The target was a DinB family protein from the Bacteroidota/Chlorobiota group, possibly a single domain of a longer chain. Its site was a helical surface bearing aromatic and aliphatic side chains, bordered by loops and short strands.

Target sequence: MFKINSWFLLSAVLFVTSAGLAEQPIFVKEFLGQADFVKSRLLQLAEAMPEDKYNWTPGEGVRTVGEVYMHAAESNYYMLSLIKGEKDYTEPPVSKSDKKTALESLEKSFDNLKETAAKFTDEDLNREIDAFGMKFTVRNFMVTILNHLHEHLGQSIAYARMNGVTPPWSKKGE

Starting design, an 81-residue minibinder: SSKDLDPDEFLKLLEKAEDAFEYFKAYKKIVDKLYDRAEEIENSDDPDSEDSKKELDELEAFYEKIKQTPKYKKAMSDFFS

Backbone model:
Amino acid sequence: MFKINSWFLLSAVLFVTSAGLAEQPIFVKEFLGQADFVKSRLLQLAEAMPEDKYNWTPGEGVRTVGEVYMHAAESNYYMLSLIKGEKDYTEPPVSKSDKKTALESLEKSFDNLKETAAKFTDEDLNREIDAFGMKFTVRNFMVTILNHLHEHLGQSIAYARMNGVTPPWSKKGE
Amino acid sequence: SSKDLDPDEFLKLLEKAEDAFEYFKAYKKIVDKLYDRAEEIENSDDPDSEDSKKELDELEAFYEKIKQTPKYKKAMSDFFS
């Protein structure tokens, strides 16, 4: 029986509970975990897609590979601006959708999303906003952000497989 | 004051958008102005006057009118597809 190990683990749990978890809402912690999941998978796909496939599209009027990644990145900034109530959304438009730009834009946009969301309180989460002509709590709108990102993750998985690219996480025996 | 609130100019701005992001960036600026004006009226010295109530009704009517346009409906479809 590891008395020292059990005591140390209990102290670590209590410290985390009293210092970290009590101040940050459970919903925020869960949102950040889901945002990390989709960030990691989008970045892995963007890295695995060859540069010469970034202009590929399944059809006329449909976003290309690179445009899907850029759309996800810009959406991270834009949807946060709706929560924050910023009068001006001033993120520079990015006209390029090449591999380097997409990787940089995805990473920066997710870092900004997580940094901003990490500061939300229960009062913030209960606030109502108008987004896209509809009313949301901030909490419910954050679910919408995750839904939208996962829609584009699903789209990006399909794009990769249609171009002969196996998602990196599938190569390990899935 | 409705000095910064020109519905016809707002609709022209929305119609010019070339994609869903341009549309919703313009949309956000317009809706923010509508909410700001409504807040000004509600915090005024006489928020229950006939003139104040009329203006609040006009703001709401325009807000709803935007959502009935084909451009709004297309932008919604494009953004979430």

All structures and binding outcomes described here were computed, and none was measured.

At the start, the binder's second helix ran past target Tyr78, Leu82 and Lys87. Its third helix reached target Asp130 and Gly133, and its fourth set Phe79 and Phe80 among target Met79, Phe132 and His148. Each variant was compared with the parent sequence, meaning the best design up to that point.

The first variant put tyrosine in place of Phe21, isoleucine in place of Tyr35 and glutamine in place of Phe80, and was predicted to be very harmful. In the parent, Phe21 had rested against target His71, Glu74, Ser75 and Tyr78, Tyr35 had hydrogen-bonded to target Asp130, and Phe80 had filled a largely nonpolar patch. Isoleucine cannot make that hydrogen bond and glutamine offers less nonpolar surface, but the variant had no reliable placement, and no single swap could be blamed.

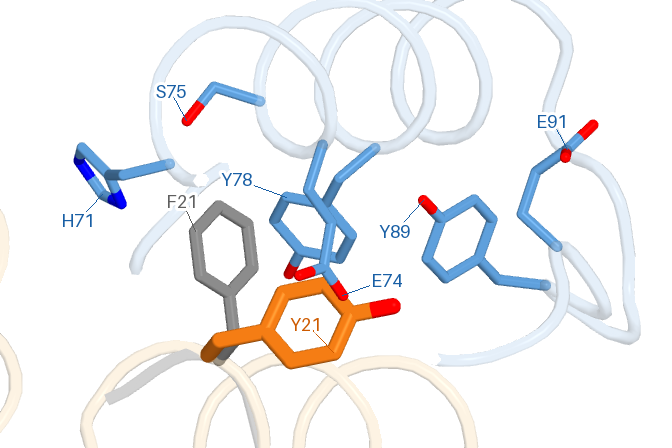
Tyrosine in place of Phe21, overlaid on the parent's pose near target His71, Glu74, Ser75 and Tyr78, with the old side chain gray, the new one orange and target residues blue. In every panel, a dashed line is a polar contact in that particular model; only those that persist from model to model count as bonds in the text.

With methionine in place of Phe21, leucine in place of Tyr27 and lysine in place of Tyr63, the modelled interaction got much stronger. Met21 kept the contacts with target Glu74 and Tyr78. Tyr27 had hydrogen-bonded to the backbone of target Gly133, whereas Leu27 lay against the ring of target Phe132, a natural partner for an aliphatic side chain. Lys63 turned a neutral hydrogen bond to target Asp130 into a salt bridge. Binder Val31 also settled against target Asp130, and binder Ser81 gained a backbone hydrogen bond to target Gln155. The credit could not be divided among the swaps, and all three went into the new parent sequence.

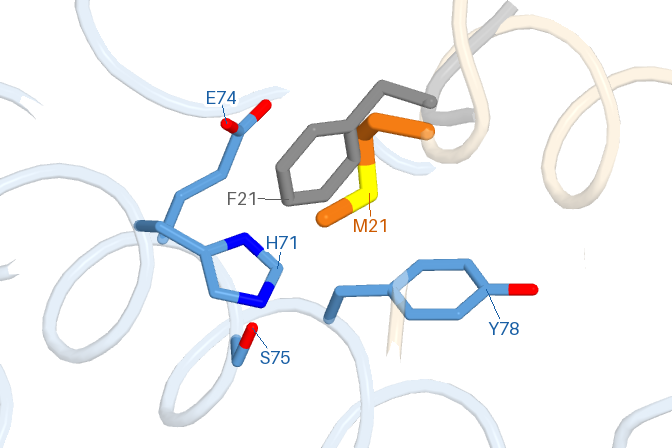
Methionine in place of Phe21, with the old binder overlaid on the new pose, beside target His71, Glu74, Ser75 and Tyr78.

Asparagine in place of Leu27 was predicted to do a great deal of harm. The leucine had covered target Phe132, but asparagine found no lasting partner, and binder Val31 came away from target Asp130. The two side chains are similar in size, which suggested that a polar amide was a poor substitute for hydrocarbon here.

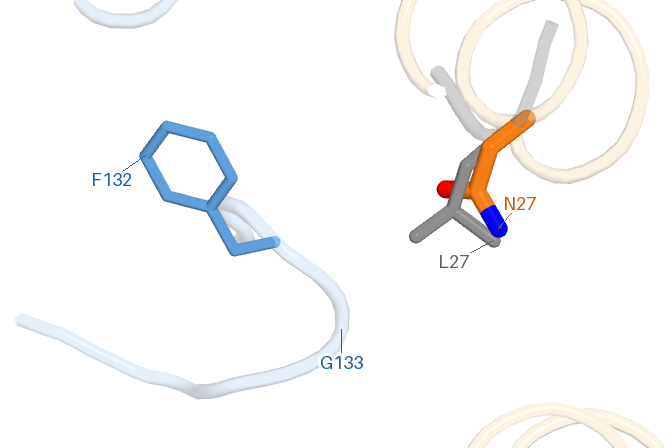
Asparagine in place of Leu27, near target Phe132 and Gly133.

Next came tyrosine in place of Leu27, glutamate in place of Asp36 and tyrosine in place of Phe80, and the modelled interaction got much weaker. Tyr27 still reached target Phe132, but the Val31 contact was lost. Glu36 only grazed target Lys87, with which the aspartate had formed a salt bridge. Tyr80 kept target His148 while exchanging Phe132 for Glu151, perhaps because its hydroxyl favored more polar surroundings. Any of these changes could have contributed.

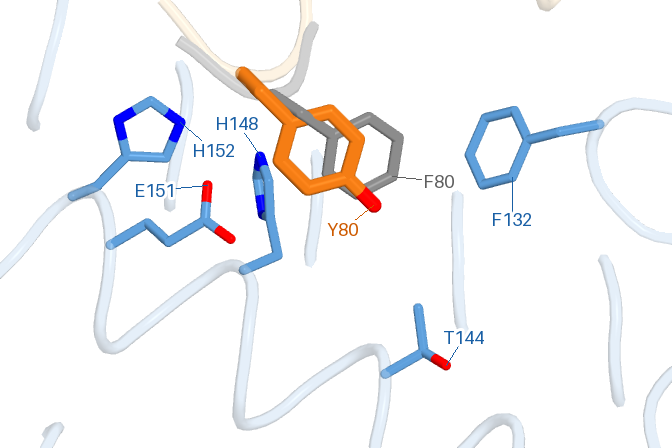
Tyrosine in place of Phe80, among target Phe132, His148, Glu151 and His152.

Tyrosine in place of Phe24, methionine in place of Leu27 and tyrosine in place of Leu56 were together predicted to be very harmful. Phe24 had touched both Tyr78 and Phe132 of the target, with Leu27 also against Phe132, while Leu56 in the third helix had no regular target partner. The variant could not be positioned with confidence, so a disturbed aromatic cluster and a disturbed binder fold both remained possible explanations.

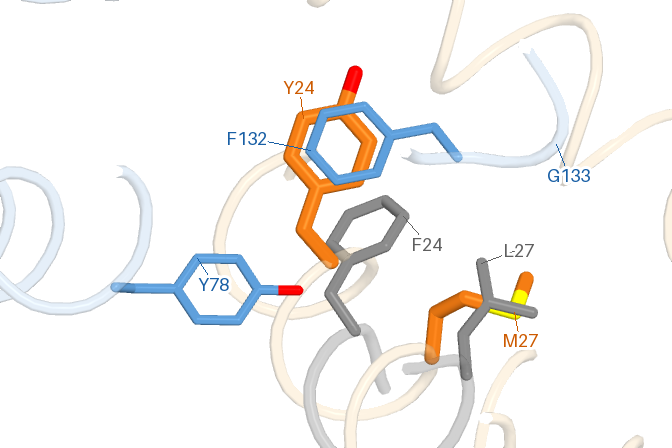
Tyrosine in place of Phe24 and methionine in place of Leu27, near target Tyr78, Phe132 and Gly133.

Alanine in place of Leu27 made the modelled interaction weaker. The contact with target Phe132 disappeared, as did that between binder Val31 and target Asp130. Alanine is nonpolar and suits a helix, which may be why it cost less than asparagine, but its methyl group was apparently too short to reach the ring.

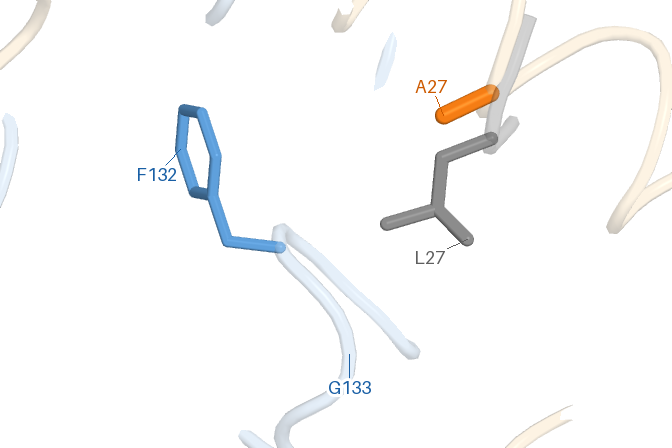
Alanine in place of Leu27, near target Phe132 and Gly133.

A variant with phenylalanine in place of Lys25, valine in place of Leu34 and asparagine in place of Asp36 was predicted to be harmful. Lys25 had formed a salt bridge with target Glu74 and lain along Tyr78 and Tyr89, whereas Phe25 sat by target Glu86 and Lys87. Neutral Asn36 gave up the salt bridge to target Lys87, and position 34 had no consistent target contact before or after. The whole binder shifted, so that Phe24 left target Tyr78 and Leu27 slid from target Phe132 to Gly133. The lost charge pairs may have helped to hold it in register.

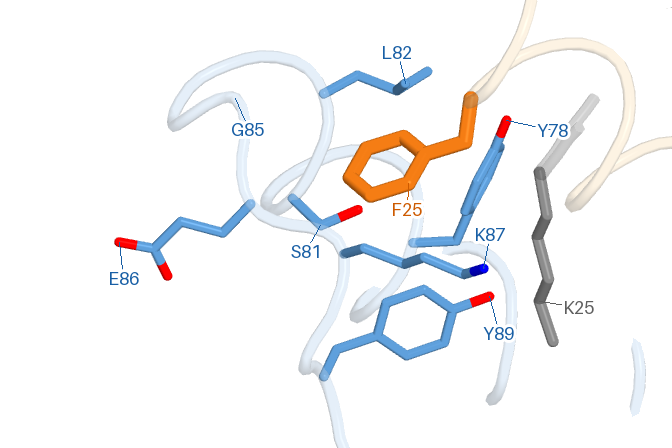
Phenylalanine in place of Lys25, with target Tyr78, Glu86, Lys87 and Tyr89.

Glutamate in place of Lys67 left the modelled interaction much weaker. Both side chains touched target Gly133, but only the lysine hydrogen-bonded to its backbone. A lysine amine can donate to a backbone carbonyl, which a carboxylate cannot do. Binder Leu27 and Val31 also lost their target contacts, suggesting that this bond steadied the surrounding interface.

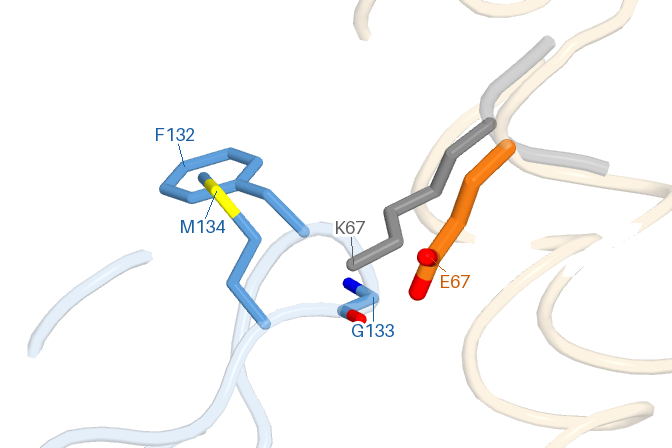
Glutamate in place of Lys67, beside target Phe132, Gly133 and Met134.

Combining phenylalanine in place of Lys28, glutamine in place of Asp32 and tyrosine in place of Phe80 was predicted to be severely harmful. Lys28 had leaned on target Leu82 and hydrogen-bonded to the backbone of Glu86, which a phenyl ring cannot do. Asp32 had only brushed target Lys87, and Phe80 had met target Phe132 and His148. No dependable model of the complex emerged to separate the effects.

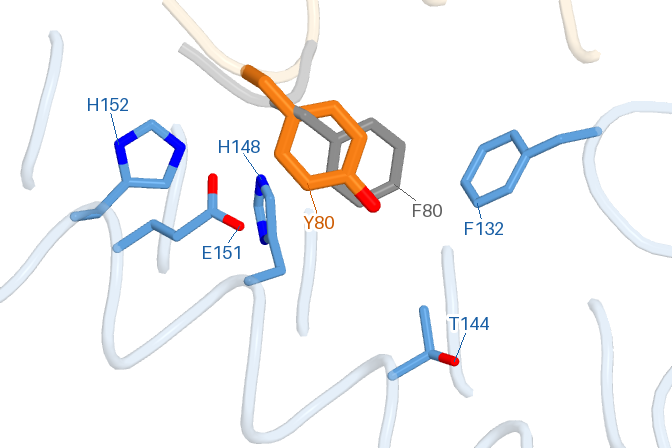
Tyrosine in place of Phe80, near target Phe132, Thr144, His148 and Glu151.

With phenylalanine in place of Lys63, the modelled interaction got much weaker. The salt bridge to target Asp130 gave way to a simple contact with target Gly133, and binder Leu27 and Val31 again lost their partners. Both lysine and the original tyrosine could donate a hydrogen bond to the aspartate, so this position seemed to need a donor, ideally a charged one.

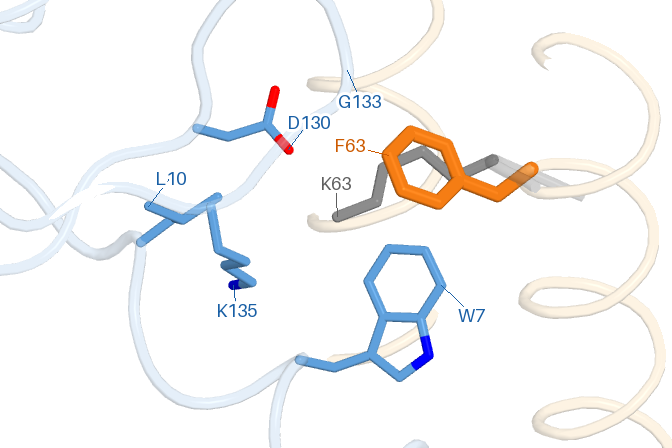
Phenylalanine in place of Lys63, near target Asp130, Gly133 and Lys135.

Asparagine in place of Phe24, valine in place of Lys28 and leucine in place of Tyr35 were predicted to be very harmful as a set. They removed the ring that met target Tyr78 and Phe132, along with the groups that hydrogen-bonded to target Glu86 and Asp130. Each loss was a plausible cause, but the binder's placement was too uncertain to tell which mattered.

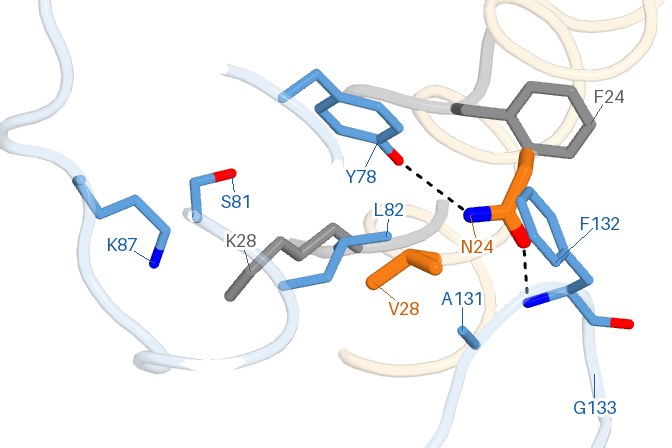
Asparagine in place of Phe24 and valine in place of Lys28, near target Tyr78, Leu82 and Phe132.

Glutamine in place of Lys28 was predicted to be helpful. It kept the contact with target Leu82, while its hydrogen bond moved from the backbone of target Glu86 to that of Asp130. Binder Asp32 also gained a salt bridge to target Lys87. Removing a positive charge near that lysine may have eased the pairing, and the slender amide could still reach the target's main chain. This variant became the parent sequence.

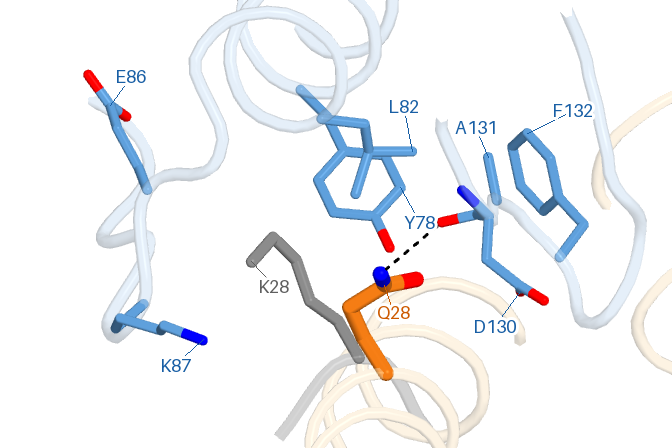
Glutamine in place of Lys28, among target Leu82, Glu86, Lys87 and Asp130.

Serine in place of Leu27 made the modelled interaction far weaker. Small and polar, it failed to hold the contact with target Phe132. Binder Asp36 took over from Asp32 at target Lys87 and binder Lys25 gained target Tyr78, but Tyr35 lost target Lys135 and Phe80 lost target Met79. Like asparagine and alanine, serine pointed to a need for nonpolar bulk here.

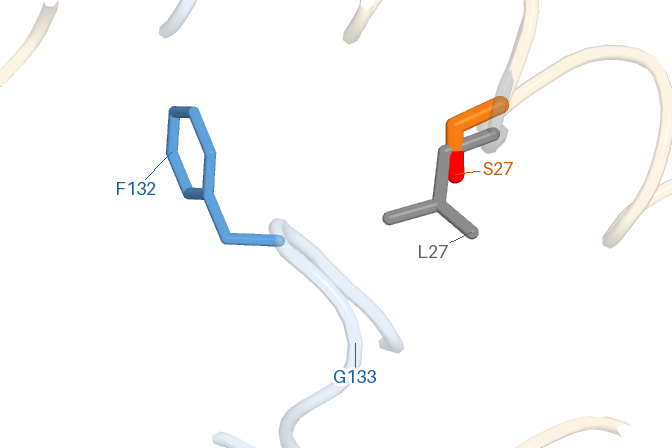
Serine in place of Leu27, near target Phe132 and Gly133.

Tryptophan in place of Gln28 was predicted to be very harmful. The indole retained the contact with target Leu82 and the hydrogen bond to the Asp130 backbone, and it spread onto target Gly85, Glu86 and Lys87. However, binder Phe24 lost its backbone hydrogen bond to target Tyr78, and Phe80 left target Met79. The large ring probably gained its local contacts by pushing the rest of the binder out of position.

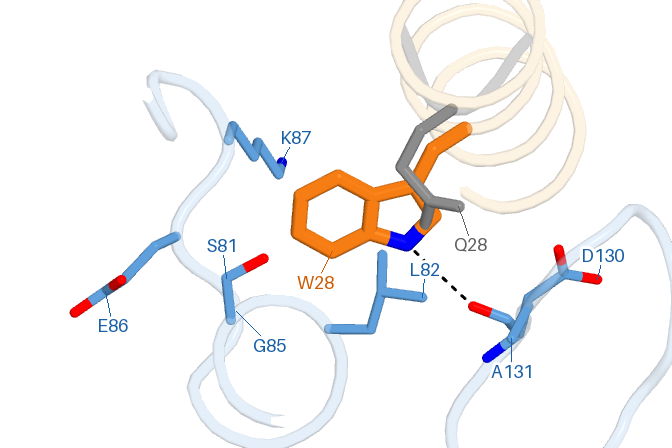
Tryptophan in place of Gln28, among target Leu82, Gly85, Glu86, Lys87 and Asp130.

Aspartate in place of Ser81, at the binder's C-terminus, was predicted to be harmless but no help, and the parent was kept. The backbone hydrogen bond to target Gln155 gave way to glancing contacts with target Arg63, His152 and Gln155. Binder Asp32 and Tyr35 lost their contacts with target Lys87 and Lys135, respectively. The contacts did not explain why these losses cost so little.

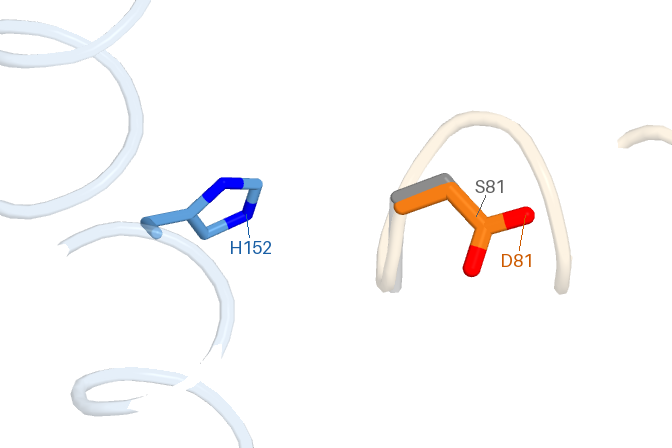
Aspartate in place of Ser81, near target His152.

With glutamate in place of Asp32, the modelled interaction stayed about the same, and the swap was not carried forward. The longer side chain preserved the salt bridge to target Lys87 and also lay alongside it. That flexible lysine seemed able to accommodate either acid.

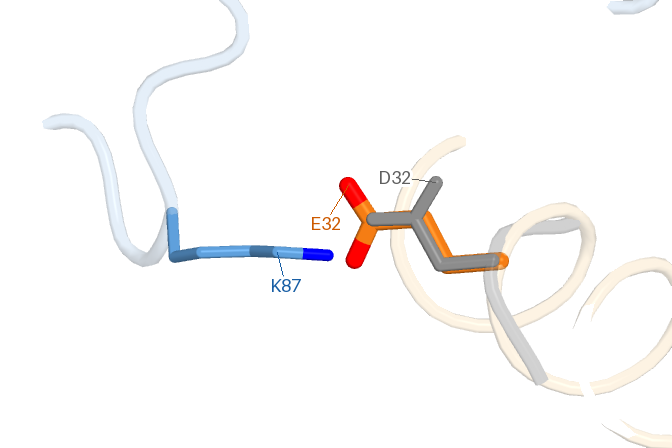
Glutamate in place of Asp32, beside target Lys87.

Tryptophan in place of Phe79 was predicted to be harmless, with no gain over the parent. It occupied the same pocket of target His71, Ser75, Tyr78, Met79, Phe132 and His148, and reached Glu74 as well. Its backbone still hydrogen-bonded to target His71 and His148, though no longer to His152. Binder Met21 gained target Tyr89, while Tyr35 lost target Lys135. The pocket apparently had room for a larger ring, with gains and losses roughly cancelling.

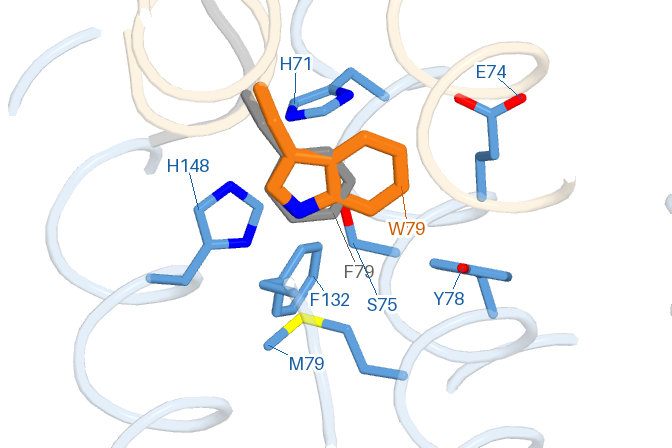
Tryptophan in place of Phe79, among target His71, Ser75, Tyr78, Met79, Phe132 and His148.

The best design overall carried methionine in place of Phe21, leucine in place of Tyr27, glutamine in place of Lys28 and lysine in place of Tyr63. Its modelled interaction was much stronger than that of the starting design, and its interface was predicted with confidence.

Final sequence: SSKDLDPDEFLKLLEKAEDAMEYFKALQKIVDKLYDRAEEIENSDDPDSEDSKKELDELEAFKEKIKQTPKYKKAMSDFFS

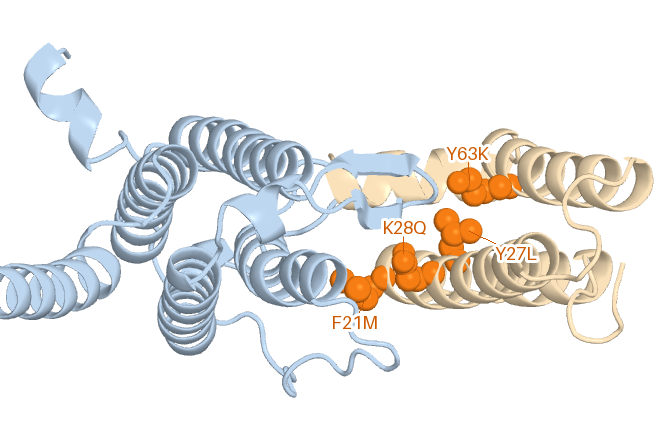
The whole final complex, with the target pale blue, the binder pale orange and the side chains that differ from the start as orange spheres.

For this target, the predictions favored nonpolar cover over Tyr78 and Phe132, supplied by binder Met21, Phe24, Leu27, Met76, Phe79 and Phe80. Position 27 did best with leucine and poorly with small or polar residues, while position 79 accepted phenylalanine or tryptophan. Swaps at binder Phe24, Tyr35 and Phe80 were tried only in combinations, all unfavorable, so the case for keeping each was less direct.

Around that core, the predictions favored well-placed polar groups on the binder: lysine at 63 for target Asp130, lysine at 67 for the Gly133 backbone, glutamine at 28 for the Asp130 backbone, and either acid at 32 for target Lys87. They argued against phenylalanine at 63, a negative charge at 67 and a bulky ring at 28, even one that touched more of the target.